Variants of a minibinder against a Bacteroidota acyl carrier protein

The target is an acyl carrier protein from Bacteroidota.

Target sequence: MGKEEIIEKINDFLIDEFEVEAEDIQPEANLKDTLELDSLDFVDLVVAIEANFGVKLVGEDFVGITTLQDFYDLIENKIS

Starting binder sequence: HHRRSFAERLARLRRRLRPIVREEYIEAGLEPPPPDSLSFSEADIAIVRNYLKDAMSEAMLEELLNLLRQPP

This is the structural model for those sequences.
């Protein structure tokens, strides 16, 4: 799966599952602010990522993750 | 922004967790709970706890597990 496909798949479920507006999806946008994550939504994100990509995120993976671009890079690194 | 209720978001999470729980029973050679069941037994709760133990704080995890113990 290529990087553009990873980003596209992530953006699609952010829009569909987390109800993010497409215009708010910017690489530099803050991840937590964009998704408006509470504890329930954070769990849902972790479960959704494993369902879509087969990778299990842990709390340490989110250290240093600030932007949507940081998140895409995290997922790409976990897959490769 | 969307106004999906807490109850709807919790129900969605139960549905996402069910296959994960079922997989653990299957891998153990045990009869898994029904695929459409949204109730979580204490055995199911133990599986979810182990699945999420490294993803979140102990306090967040216990809060989530208590929500899952409630009837759907």
């Amino acid at each position: 799966m290529g990087k553009e496909e990873i980003i596209e798949k992530i953006n699609d479920f952010l829009i569909d599952e987390f109800e993010v507006e497409a215009e708010d999806i910017q690489p530099e946008a803050n991840l937590k602010d964009t998704l408006e994550l509470d504890s329930l939504d954070f769990v849902d994100l972790v479960v959704a990522i494993e369902a879509n990509f087969g990778v299990k995120l842990v709390g340490e993976d989110f250290v240093g993750i600030t932007t949507l671009q940081d998140f895409y890079d995290l997922i790409e690194n976990k897959i490769s | 922004h969307h106004r999906r209720s807490f109850a709807e978001r919790l129900a969605r999470l139960r549905r996402r967790l069910r296959p994960i729980v079922r997989e653990e029973y299957i891998e153990a050679g045990l009869e898994p709970p029904p695929p459409d069941s949204l109730s979580f037994s204490e055995a199911d709760i133990a599986i979810v706890r182990n699945y999420l133990k490294d993803a979140m704080s102990e306090a967040m995890l216990e809060e989530l597990l208590n929500l899952l113990r409630q009837p759907p």

Every structure and binding outcome described here comes from computation rather than measurement.

1. The first trial makes the mutation R9Q in the starting design, which serves as the incumbent until a variant outranks it. R9, in the binder's first helix, forms salt bridges with target D38 and D41 and rests against L40. Introduced into the binder, R9Q lowers the predicted affinity. Glutamine still reaches L40, but the salt bridges disappear, as does the contact of binder L13 with L40. The target's aspartates probably favor a positive partner, and R9 is retained.

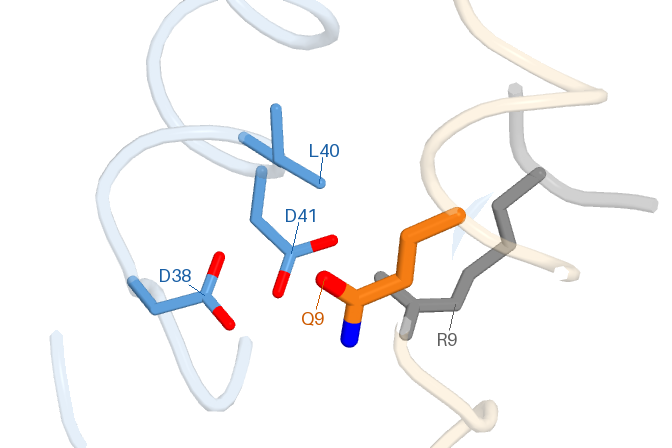
R9Q with target D38, L40 and D41, showing the old side chain in gray, the new one in orange and the target residues in blue. Dashes in these pictures mark polar contacts in a single prediction; the discussion ignores those that don't recur across predictions.

2. H1K changes the binder's N-terminal residue, which has no persistent contact with the target. The mutation is predicted to be neutral for binding and is not adopted. Lysine only grazes target E19, V20, E21, T34 and E36, apparently too lightly to benefit from the acidic side chains among them.

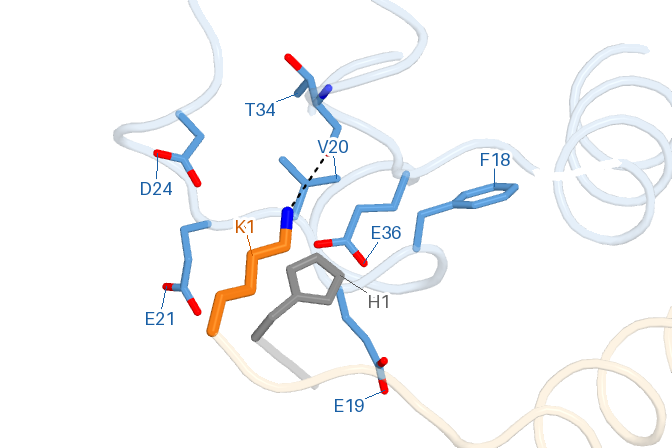
H1K with nearby target residues, including E19, E21 and E36.

3. R4W replaces an arginine in the binder's N-terminal loop that lies against target E19 and forms a salt bridge with it. The variant is expected to bind on a par with the incumbent, which stays. Tryptophan packs against E19 and hydrogen-bonds to it through both side chain and backbone, while the backbone of binder R3 also bonds to E19. These interactions may offset the lost salt bridge.

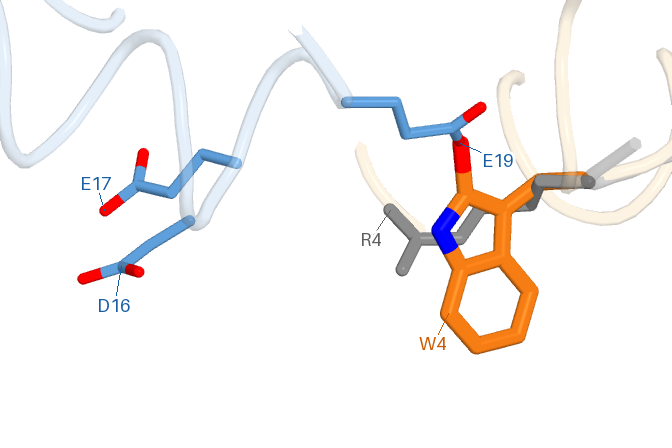
R4W with target D16, E17 and E19.

4. A55G removes a methyl group from the binder's second helix, where alanine brushes target F42, V46, L57, V58 and G59. Predicted affinity after this mutation is essentially unchanged, and A55 remains. Glycine keeps faint contact with F42, V58 and G59, and binder L13 now meets target D44. The methyl group seems to contribute little.

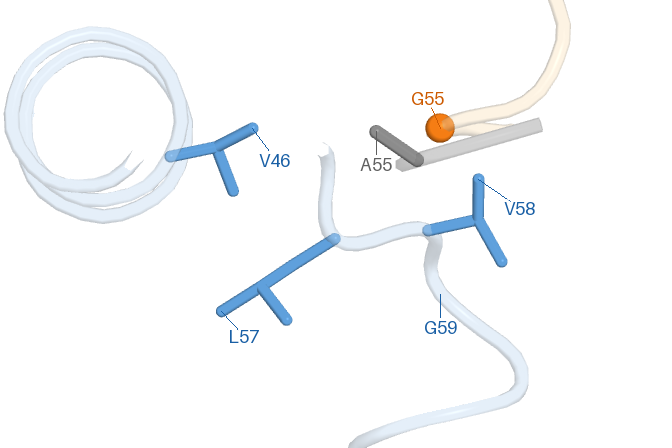
A55G with target V46, L57, V58 and G59.

5. R9H returns to the binder arginine that pairs with target D38 and D41 and touches L40. The variant is predicted to bind less tightly than the incumbent and is set aside. Histidine packs against L40 and D41 and hydrogen-bonds to target D41 and D44. Elsewhere, binder I20 gains contact with target V47, while binder L13 loses L40. Together with R9Q, this suggests that polarity is no substitute for the charge and reach of arginine, since histidine is shorter and usually neutral.

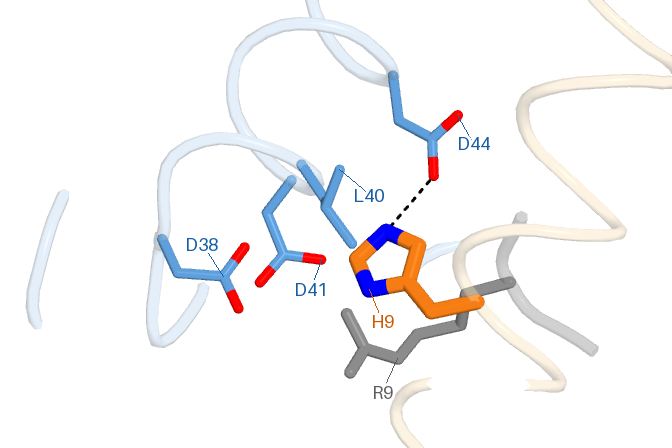
R9H with target D38, L40, D41 and D44.

6. L13T puts a smaller, polar residue in the binder's first helix, where leucine lies against target L40 and V43. This mutation gives an improved predicted affinity, and the variant becomes the incumbent. Threonine preserves those contacts and adds a hydrogen bond to target D44, while binder L17 settles against V43. With both a methyl and a hydroxyl group, threonine appears well suited to this boundary between hydrophobic and acidic surface.

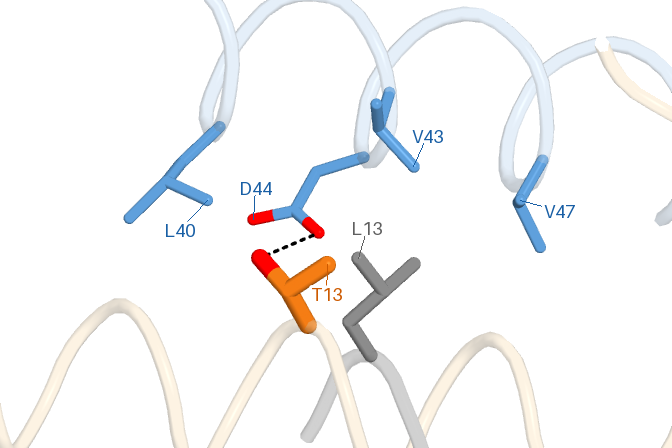
L13T with target L40, V43, D44 and V47.

7. M60L alters the binder's third helix, where the incumbent's methionine touches target S39. For this binder, the mutation is computed to be neutral, so M60 stays. Leucine makes no lasting target contact, and binder M56 loses its contact with target F42. Neither interaction seems to matter much in this setting.

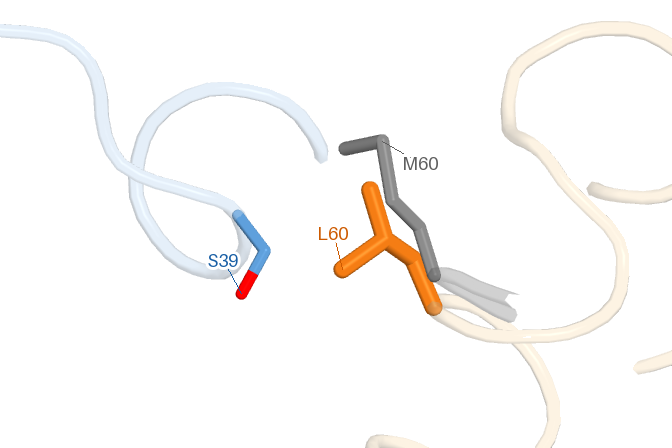
M60L with target S39.

8. T13W exchanges the binder threonine that contacts target L40 and V43 and hydrogen-bonds to D44 for tryptophan. The prediction is for far weaker binding than that of the incumbent, and T13 is kept. The variant cannot be placed reliably on the target, so its contacts are unknown. A site that accepts leucine and favors threonine probably has no room for an indole ring.

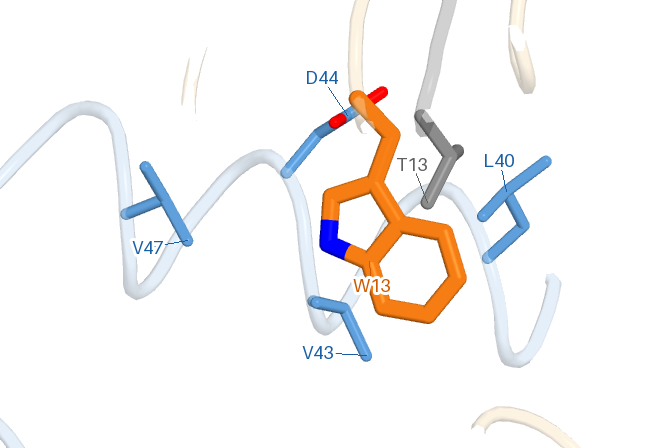
T13W with target L40, V43, D44 and V47.

9. R16A shortens an arginine in the binder's first helix that lies against target E17, D44 and V47 and forms a salt bridge with E17. Predicted affinity for the target improves, and the mutation joins L13T in the incumbent. Alanine touches only V47, and binder M60 loses contact with target S39. These losses do not explain the gain, although a compact, helix-favoring residue may sit more easily beside V47 than a long, flexible, charged one.

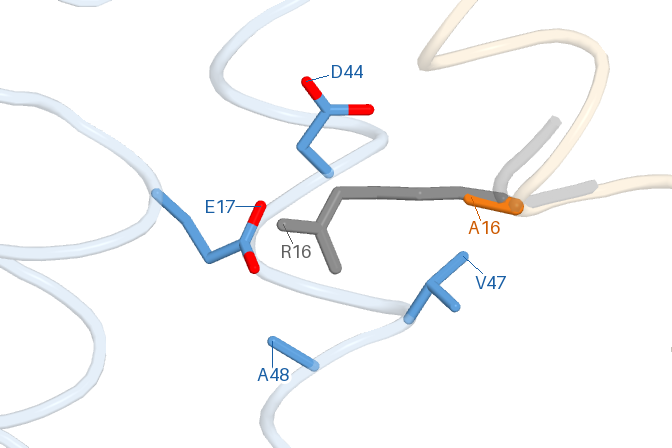
R16A with target E17, D44, V47 and A48.

10. M56R changes the loop between the binder's second and third helices, where methionine packs against target S39, F42 and V43. The variant is expected to bind less tightly than the incumbent and is not carried forward. Arginine still reaches S39 and F42 but no longer V43. The likely cost lies in giving up hydrophobic packing while bringing a charge next to nonpolar side chains.

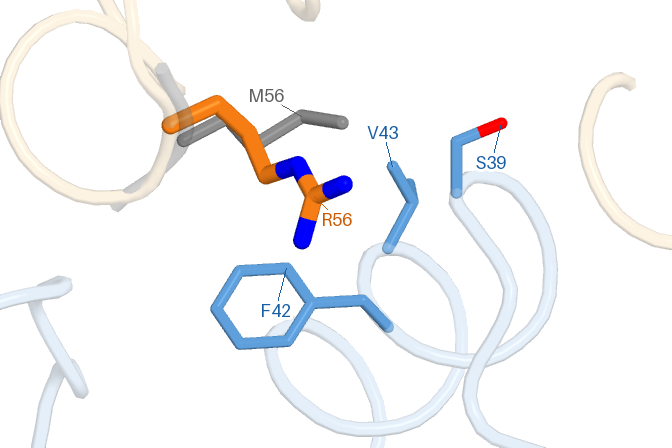
M56R with target S39, F42 and V43.

11. L10Y places an aromatic ring in the binder's first helix, where leucine meets target L40. Introduced into the incumbent, it reduces the modelled affinity, and L10 is retained. Tyrosine also meets L40, so the contacts alone do not account for the difference. A rigid ring may fit that side chain less well than leucine does.

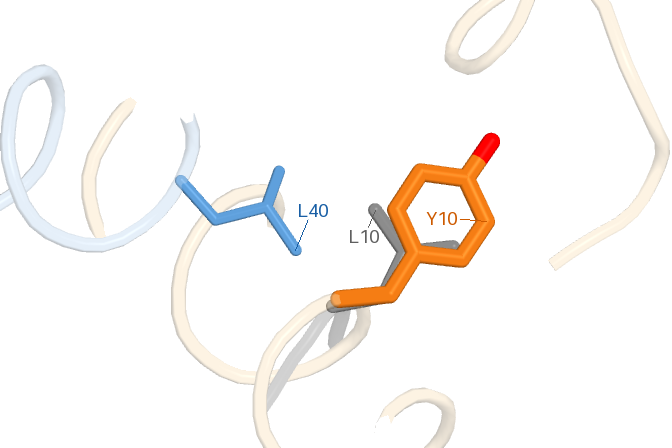
L10Y with target L40.

12. R3K swaps one basic residue for another in the binder's N-terminal loop, where arginine only skims target E19. The mutation is predicted neither to help nor to hinder binding, and the incumbent stands. Lysine touches E19 just as lightly, consistent with a conservative change at the edge of the interface.

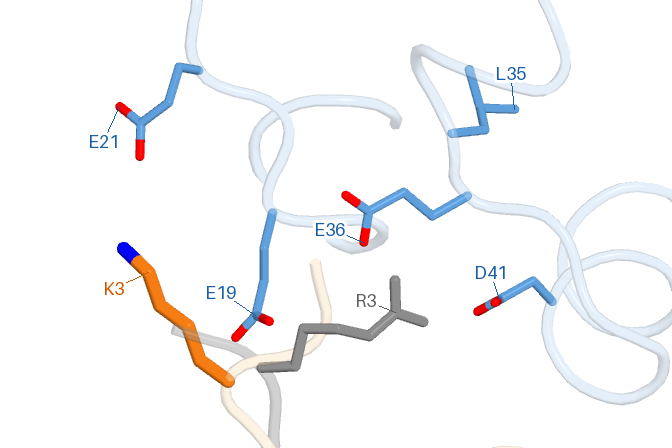
R3K with target E19, E21, L35, E36 and D41.

13. L10F substitutes phenylalanine for the binder leucine that rests on target L40. Predicted binding is weaker than for the incumbent, so leucine again stays. Phenylalanine maintains the L40 contact, and binder M60 regains target S39. Since both aromatic variants rank below leucine, the size or shape of the ring is a more plausible cause than the hydroxyl of tyrosine.

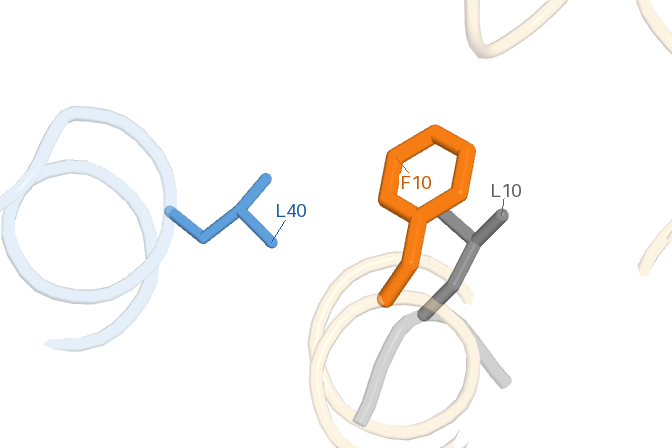
L10F with target L40.

14. R12N replaces an arginine in the binder's first helix that hydrogen-bonds to the backbone of target E17. Computed affinity after the mutation is about the same, and it is not adopted. Asparagine has no stable contact with the target, which suggests that the original bond adds little, perhaps because water can take its place.

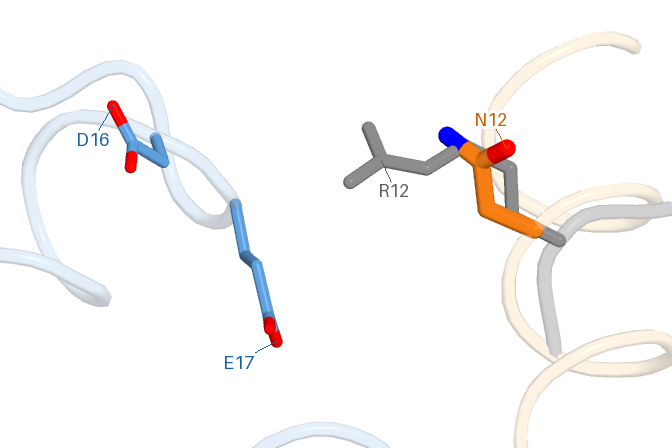
R12N with target D16 and E17.

15. D54I alters the binder's second helix, where aspartate lies against target V58 and shares a backbone-to-backbone hydrogen bond with G59. The variant is predicted to bind much less tightly than the incumbent, and D54 remains. Isoleucine preserves both interactions, and binder M60 gains contact with target S39, so the contacts leave this large loss unexplained. Aspartate may support a local backbone shape that a β-branched residue disfavors.

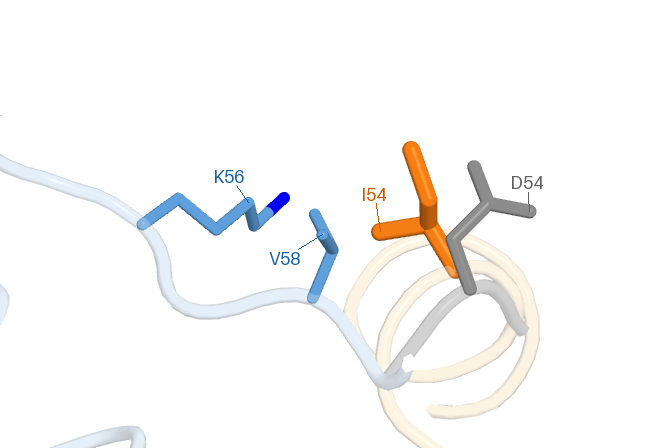
D54I with target K56 and V58.

16. L52K introduces a charge into the binder's second helix, at a leucine that packs against target V43. The mutation gives a severely compromised predicted affinity and is discarded. No dependable bound arrangement emerges for the variant. A plausible reason is that lysine would have to shed water against a hydrophobic surface without a compensating partner.

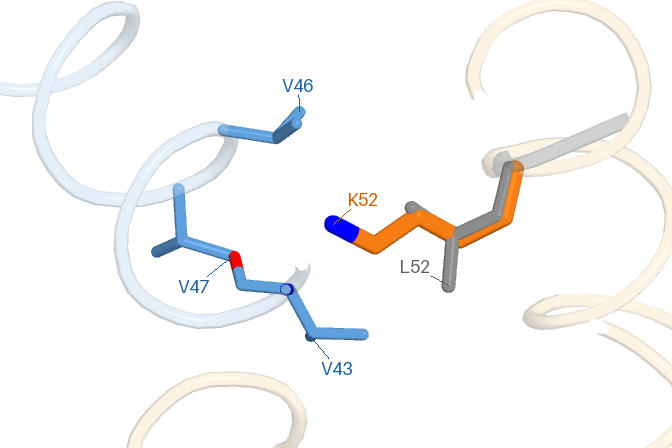
L52K, superimposed on the incumbent's pose, with target V43, V46 and V47.

17. E23R reverses the charge of a glutamate in the binder's first helix that has no sustained target contact. For this binder, the mutation is predicted to help binding, and it enters the incumbent alongside L13T/R16A. Arginine forms a salt bridge with target E50. The gain probably reflects this new pairing, and possibly also the removal of a negative charge near an acidic surface.

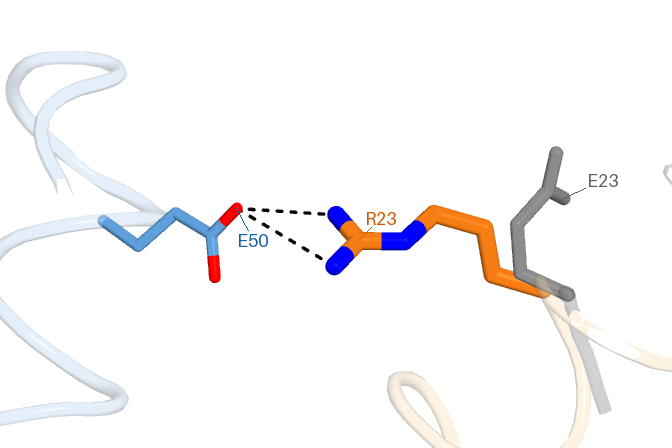
E23R with target E50.

18. E27A removes another glutamate, one turn further along the same binder helix and likewise without a regular target partner. Binding is predicted to be on a par with that of the incumbent, which is retained. Alanine does not engage the target either, so removing negative charge this far from the interface appears to achieve little.

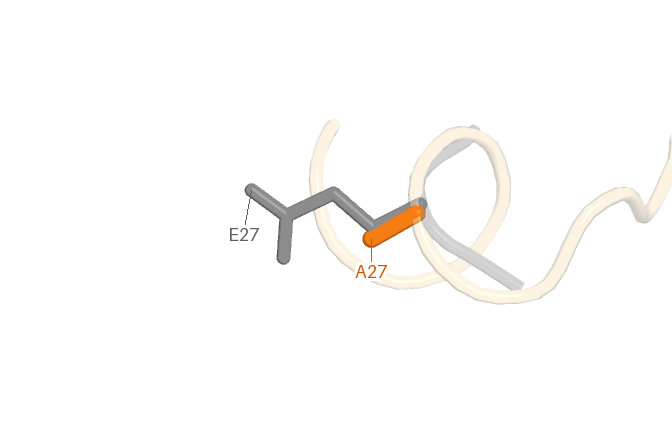
E27A, with no target residue near enough to be drawn.

19. Y51K replaces a tyrosine in the binder's second helix that packs against target V46, V47 and K56, hydrogen-bonds to E50 and bonds to K56 through its own backbone. Predicted affinity for the target is greatly reduced, and Y51 is kept. Lysine merely grazes K56, and the salt bridge between binder R23 and target E50 is lost. New contacts from binder R4 to the backbone of target D16, and from binder M60 to target F42, do not compensate. Tyrosine probably anchors this region by offering a ring to the valines and a hydroxyl to E50.

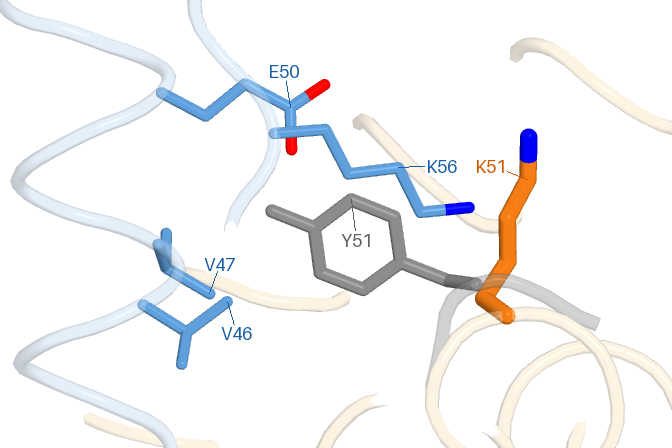
Y51K with target V46, V47, E50 and K56.

The best design in the series is L13T/R16A/E23R. Its interface is modelled with confidence, and its predicted binding is far better than that of the starting design.

Final binder sequence: HHRRSFAERLARTRRALRPIVRREYIEAGLEPPPPDSLSFSEADIAIVRNYLKDAMSEAMLEELLNLLRQPP

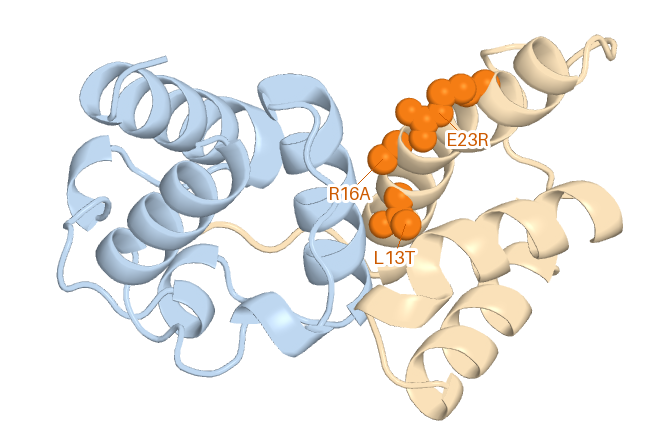
The final complex, with the target in pale blue, the binder in pale orange and the side chains that differ from the start as orange spheres.

The predictions favor a binder that covers the target's hydrophobic L40, V43, V46 and V47 with well-fitted side chains and pairs with selected acidic residues around them. On the binder, this means leucine at positions 10 and 52, methionine at 56 and tyrosine at 51, with a small threonine at 13 to bond to target D44 and alanine at 16 beside target V47. Arginine is favored at binder position 9, opposite target D38 and D41, and at 23, opposite target E50. Aspartate is strongly preferred to isoleucine at binder position 54, for reasons that remain uncertain, whereas positions 1, 3, 4, 12, 27, 55 and 60 tolerate the substitutions tried.

The same predictions argue against aromatic rings at binder position 10, tryptophan at 13, loss of the charge at 9, and basic residues at 51, 52 or 56. Although the target is acidic, positive charge appears useful only where it meets a carboxylate without displacing a better-fitting side chain.